User: The target is DNA polymerase subunit beta from Okeania sp. SIO2B3, possibly just one domain.

Target sequence: MLREQQKVNLKVILAERLKISYSEIAEFCQRWNITELALFGSVLQEDFYPNSDVDILVVYEPYCQLTLSKLLHMQEELETKFGRAVDLVEKAMIKNPYRLSNILKTYQVIYAKQ

Starting minibinder: NEKIEEIEEKVKEKLEEVLDEPDKLYPLLRKILEEIDDEEAQAIAAEAIKLLREEKKKHEKGSPEYKFLEKLEKFLKRHFLDKDDQ

The two are predicted to dock like this:
């Protein structure tokens, strides 16, 4: 009951809050070597406001060479697309197990490589 | 005390290295994370953020340097600090 009352439909979130399609997300992930991309935080809740950040959890291809400039470019691309600040977080770099567990209880995967 | 000062000096040295070569940050973090636990990572991140905030004050808001420092601060907060814990 609480989950249904507190969660907004994922199709509505993508179409209305983020203005992006599943295929656009898949293209983004393929270009940036992301194997899984998920939404978490307030973007999934009814209390999402015009100035709310979009929290995104990602998993990269194994051995993908990342640089800070690539990460910042990737985040900036999403911010331009969404018209909102984006917090791009790598799942493997979350050292706090309590924080990770809380994210994983409520997150919604929107891209996963087959 | 003496351990706190040691951590602060190490963080200052690593921060200067990253500011000189920003693209080294991610490989450096991956290497470091193999060797430290969560409490040490949180302490290092907290000190780095403190130093980044002081460094930002030296730069004009909107400058490339300021924007880079702001993004680095946000990256550290998002990966190593819990929003609820500070």
């Amino acid at each position: 009951m609480l989950r249904e009352q507190q969660k907004v439909n994922l199709k509505v979130i993508l179409a209305e809050r983020l203005k992006i399609s599943y295929s656009e997300i898949a293209e983004f992930c393929q270009r940036w070597n992301i194997t899984e991309l998920a939404l978490f935080g307030s973007v999934l809740q009814e209390d999402f406001y015009p100035n709310s950040d979009v929290d995104i959890l990602v998993v990269y291809e194994p051995y993908c060479q990342l640089t800070l400039s690539k990460l910042l470019h990737m985040q900036e691309e999403l911010e331009t697309k969404f018209g909102r600040a984006v917090d791009l977080v790598e799942k493997a770099m979350i050292k706090n197990p309590y924080r990770l567990s809380n994210i994983l209880k409520t997150y919604q995967v929107i891209y996963a490589k087959q | 005390n003496e351990k706190i000062e040691e951590i602060e000096e190490k963080v200052k040295e690593k921060l200067e290295e990253v500011l000189d070569e920003p693209d080294k940050l991610y490989p450096l973090l991956r290497k470091i994370l193999e060797e430290i636990d969560d409490e040490e990572a949180q302490a290092i991140a907290a000190e780095a953020i403190k130093l980044l905030r002081e460094e930002k004050k030296k730069h004009e808001k909107g400058s490339p340097e300021y924007k880079f420092l702001e993004k680095l601060e946000k990256f550290l907060k998002r990966h190593f600090l819990d929003k609820d814990d500070q």

Model: All structures and binding outcomes here are computed predictions, not measurements.

User: Binder L25 rests on target L68, while Y26 touches target L66, T67, L71 and M93 and hydrogen-bonds to E90. Would you expect L25Y/Y26D to help engagement?

Model: No, it should hinder engagement. No reliable bound arrangement emerges. Aspartate probably suits this largely hydrophobic patch poorly, though L25Y may contribute.

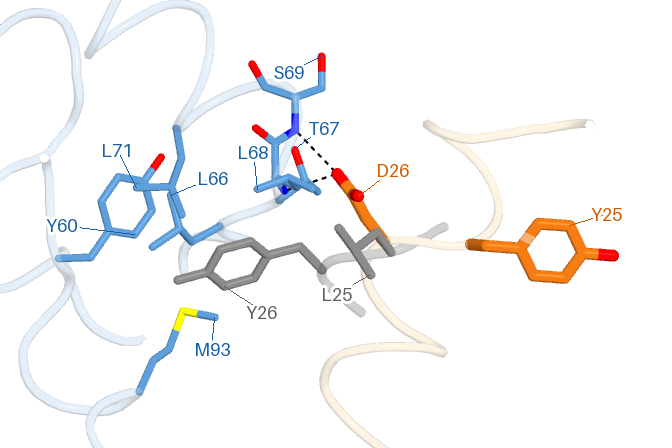
Y26D and L25Y near target L66, L68 and L71, with old side chains gray, new ones orange and target residues blue. Throughout, dashed lines are the polar contacts of just the one model drawn; the discussion ignores those that don't recur across predictions.

User: Binder A41 touches target K95, K74 forms a salt bridge with target D87, and L81 grazes target R99. Hypothetically, would A41N/K74D/L81E make binding worse or better?

Model: Worse, by prediction, with no dependable placement. One plausible cause is that D74 replaces attraction to target D87 with repulsion.

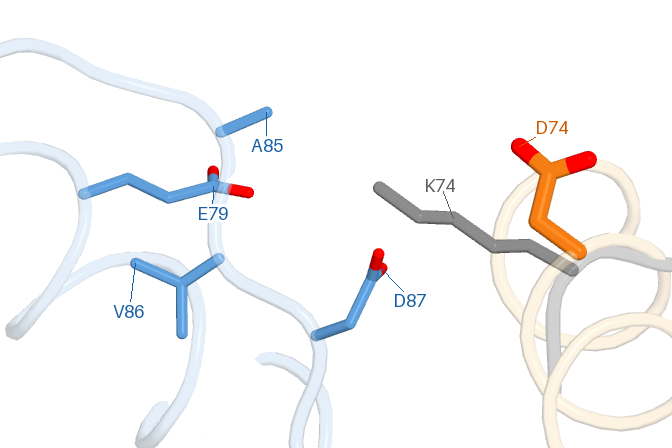
K74D near target E79 and D87.

User: Binder R30 pairs with target E90. How does R30D/K74E/L81A, which also replaces those residues facing target D87 and R99, affect the favourability of binding?

Model: Predicted favourability goes down, and the docking is uncertain. Two positive charges facing target acids turn negative, which likely hurts.

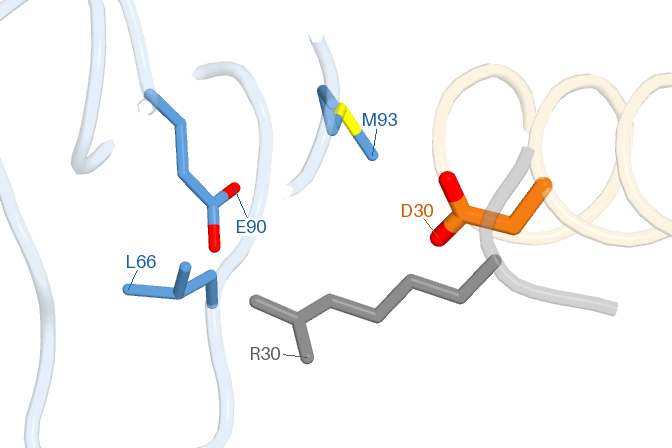
R30D, laid onto the earlier design's pose, near target E90 and M93.

User: Binder D23 touches target T67 and hydrogen-bonds to S69. H79 lies against target V89 and M93, bonding to E90's backbone. Would D23E/H79T strengthen the grip?

Model: No, the modelled grip weakens, without a convincing complex. Threonine may be too short to replace histidine's bond. The starting binder remains the best design so far.

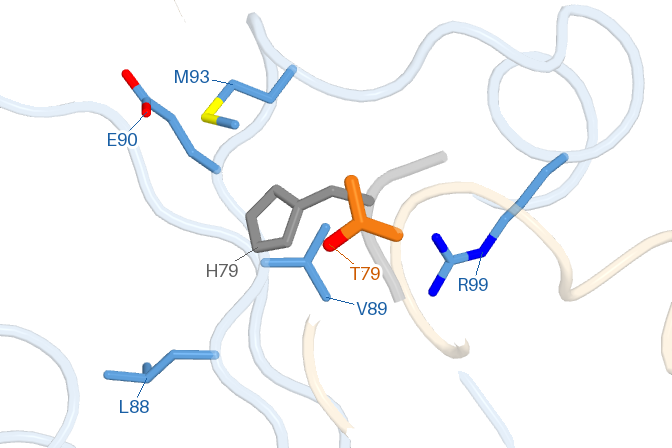
H79T near target V89, E90 and M93.

User: On helix 4, binder K67 has no steady partner, F68 touches target L68, and K71 touches target L72. Does K67R/F68L/K71T improve on the best design so far?

Model: Yes, predicted binding improves greatly, and all three substitutions carry forward. The binder shifts: R67 touches target L72 and pairs with E76, binder L68 meets target L68, S69 and L72, and T71 meets target L68, L71 and L72. Binder Y26 loses its bond to target E90. Smaller side chains may let the helix nestle against the leucines, but the credit cannot be divided.

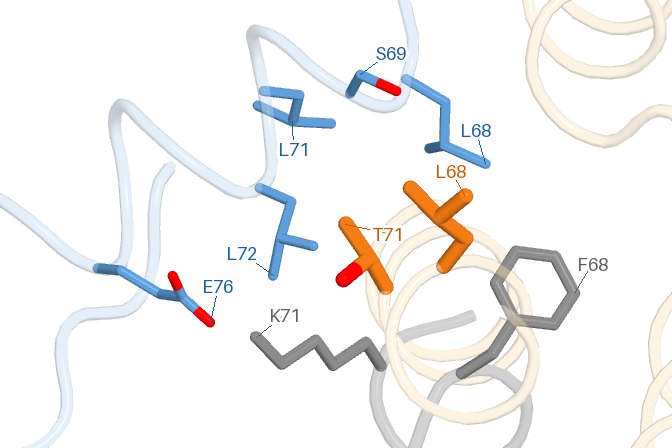
K71T and F68L against target L68, L71 and L72.

User: In helix 2, binder P22 grazes target L68, and P27 has no steady contact. What is your best estimate for P22I/P27I?

Model: It weakens binding greatly, by this estimate. I22 still only grazes target L68, I27 reaches target Q65, and binder Y26 loses target L71. These small changes hardly explain the drop; the prolines may help shape the helix.

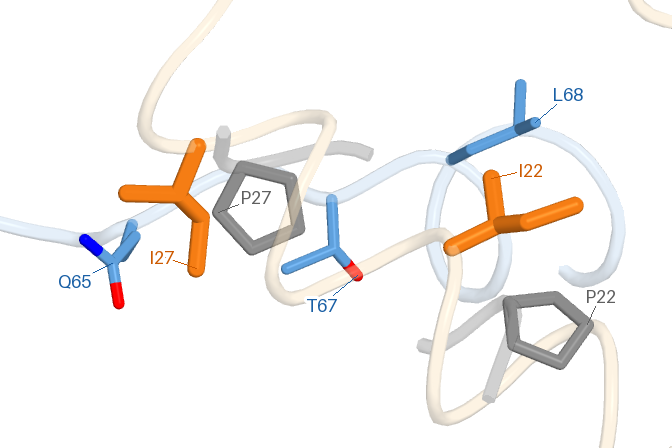
P27I and P22I near target Q65, T67 and L68.

User: Binder R30 pairs with target E90 and touches M93, while L33's backbone bonds to target K95. Would you expect R30W/L33W to help?

Model: No, it should hinder engagement severely. W30 lies on target A92 and M93, and W33 on M93 and K95, but the salt bridge disappears and the binder shifts. Two bulky rings may disturb the fit.

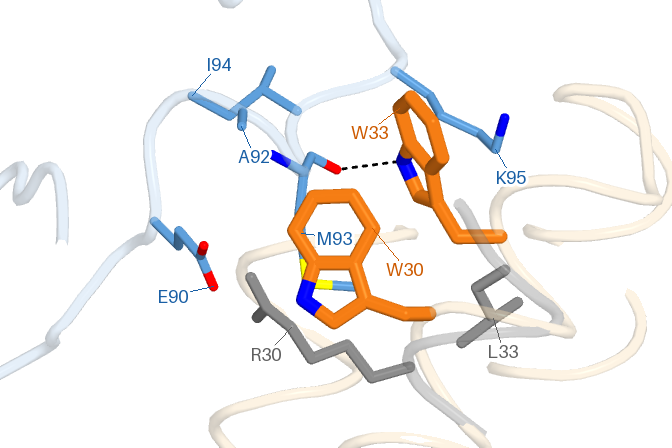
R30W and L33W near target E90, M93 and K95.

User: Binder Y26 covers target L66, T67, L68 and L71, and F80 touches target M93 and K95. Would Y26L/F80Y be worse or better?

Model: Neither, by prediction, so it is not kept. L26 retains all but target L71, and Y80 adds a bond to target M93's backbone. Leucine seems an adequate hydrophobic substitute, unless a loss and a gain cancel.

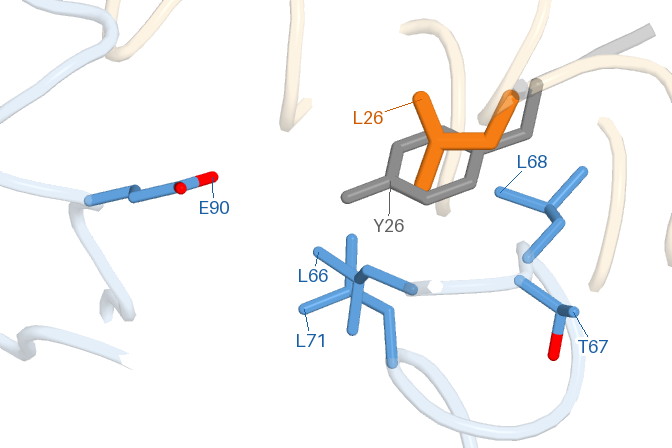
Y26L near target L66, L68 and L71.

User: Binder L68 touches target L68, S69 and L72. H79 contacts target V89, E90 and M93, with its bond to E90's backbone. How does L68V/H79L affect favourability?

Model: It falls sharply in the prediction, leaving no trustworthy arrangement. Valine has less reach and leucine's side chain cannot hydrogen-bond; either could matter.

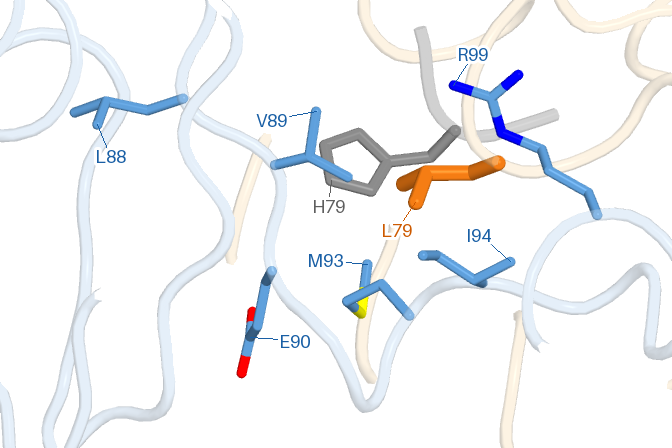
H79L near target V89, E90 and M93.

User: Binder A41 touches target K95. R78 pairs with target D87 and bonds to Q75, V86 and R99. Would A41Y/R78Q strengthen the grip?

Model: No, predicted binding stays roughly where it was, and the mutant is set aside. Y41 still touches target K95, while Q78 hydrogen-bonds to target D87 and keeps the backbone bond to R99. A neutral polar partner for D87 may suffice.

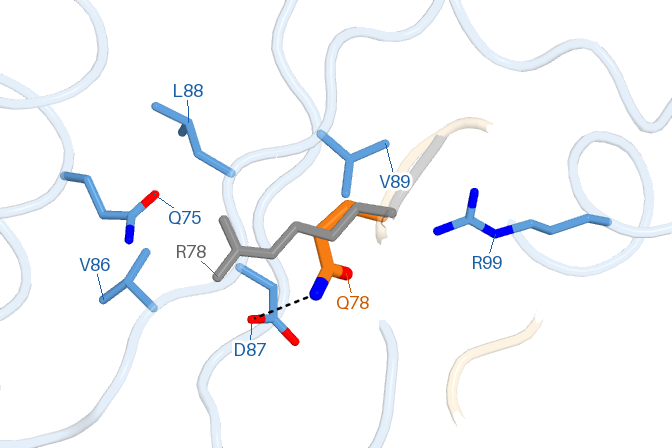
R78Q near target Q75, D87 and R99.

User: Binder E34 touches target M93, its backbone bonding to K95, and H79 bonds to target E90's backbone. Does E34L/H79I improve on the best design so far?

Model: No, predicted binding declines. L34 keeps those contacts and adds target A92. I79 holds target M93 but loses V89 and E90, suggesting that hydrophobicity alone cannot replace histidine.

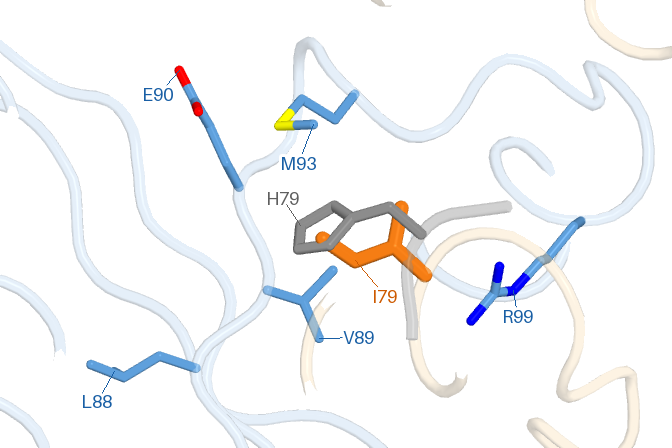
H79I near target V89, E90 and M93.

User: Binder R30, E34 and H79 all touch target M93, and R30 and H79 also bond to E90. What is your estimate for R30K/E34D/H79L?

Model: It weakens binding greatly, by this estimate, with no credible docking. The first two substitutions conserve charge, so suspicion falls on losing histidine again, though shorter side chains could also matter.

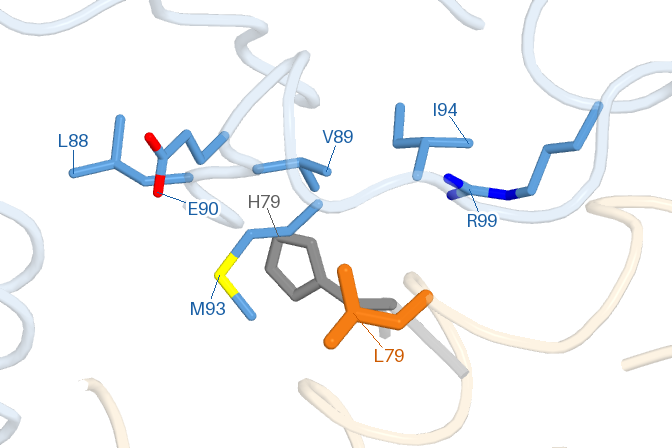
H79L beside target E90, M93 and R99.

User: Binder E34 rests on target M93, and T71 sits among target L68, L71 and L72. Would you expect E34Y/T71M to help?

Model: No, it should hinder engagement badly. Y34 loses target M93, and M71 touches target L71 and Q75 instead of all three leucines. Binder L68 also loses target S69 and L72. Methionine may be too long for this spot.

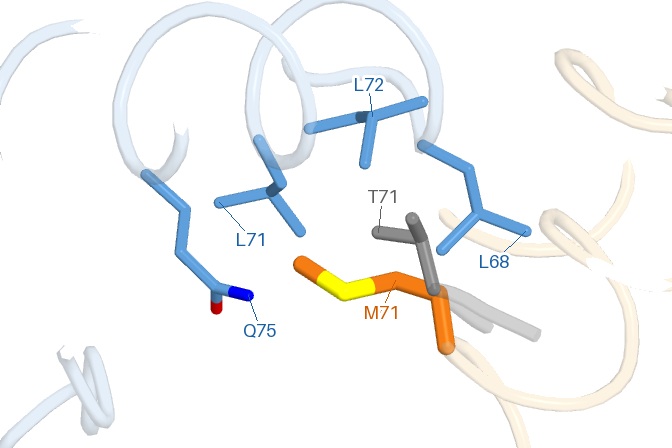
T71M near target L68, L71, L72 and Q75.

User: Binder D23 hydrogen-bonds to target S69, and Y26 covers target L66, T67, L68 and L71. Would D23E/Y26F be worse or better?

Model: Better, by prediction, making this the best design so far. E23 rests against target L68 and S69 and bonds to both backbones, while F26 keeps all four contacts. Glutamate's reach may help, and tyrosine's hydroxyl, no longer bonded to target E90, seems dispensable. This also points toward H79T as the problem in D23E/H79T, though the background differed.

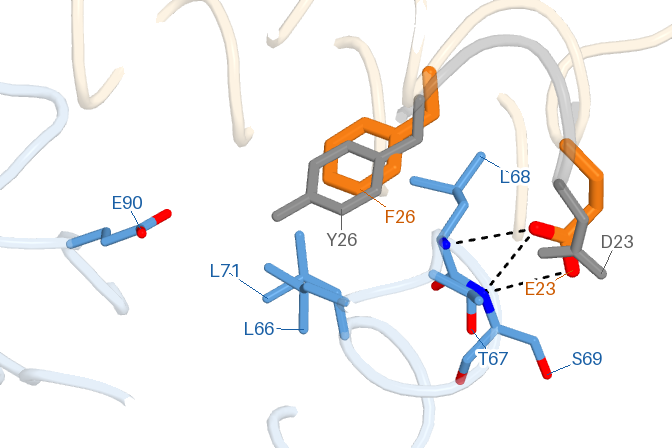
Y26F and D23E near target L66, L68, S69 and L71.

User: Binder E17 has no steady contact, E34 touches target M93 and K95, and K74 grazes target Q75. How does E17K/E34L/K74R affect favourability?

Model: It is essentially unaffected in the prediction, so nothing carries forward. K17 finds no partner and L34 keeps the old contacts. R74 pairs with target E79 and D87 and bonds to V86, but binder R78 loses target Q75 and V86, so the arginines may simply trade roles.

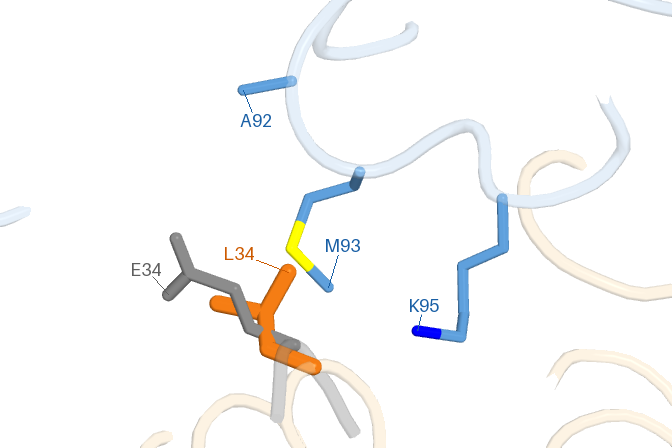
E34L near target M93 and K95.

User: Binder L33's backbone bonds to target K95, T71 meets the three target leucines, and R78 pairs with target D87. Would L33A/T71I/R78A strengthen the grip?

Model: No, the modelled grip weakens. A33 keeps its bond and touches target M93, I71 trades target L68 for Q75, and A78 retains only its backbone bond to target R99. Binder E23 also loses its backbone partners on the target. Abandoning D87 and enlarging position 71 are both plausible causes.

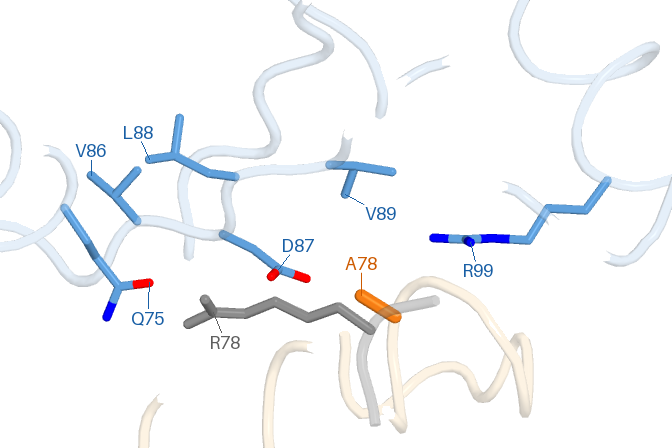
R78A near target Q75, D87 and R99.

User: Which design is best overall?

Model: D23E/Y26F/K67R/F68L/K71T, predicted to bind far better than the start, with a confidently modelled interface.

Final sequence: NEKIEEIEEKVKEKLEEVLDEPEKLFPLLRKILEEIDDEEAQAIAAEAIKLLREEKKKHEKGSPEYRLLETLEKFLKRHFLDKDDQ

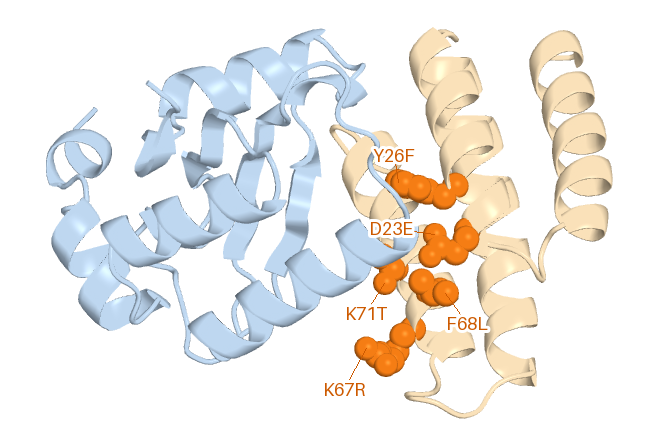
The final complex, target pale blue and binder pale orange, with side chains that differ from the start as orange spheres.

User: What does this target want from a binder?

Model: The predictions favor covering target L66, L68, L71 and L72 with a hydrophobic residue at binder position 26, leucine at 68 and a compact threonine at 71. Around this patch, they favor binder E23 for the backbone of target L68 and S69, R67 for target E76, R30 for target E90, and arginine or glutamine at 78 for target D87. Binder H79, which packs against target V89 and M93 while bonding to E90's backbone, looks especially worth keeping: every mutant replacing it fares worse.

They disfavor acids at binder positions 26, 30 and 74, larger residues at 71, paired tryptophans at 30 and 33, and replacing both prolines at 22 and 27. Because the substitutions all came in groups, each single-position preference remains an inference.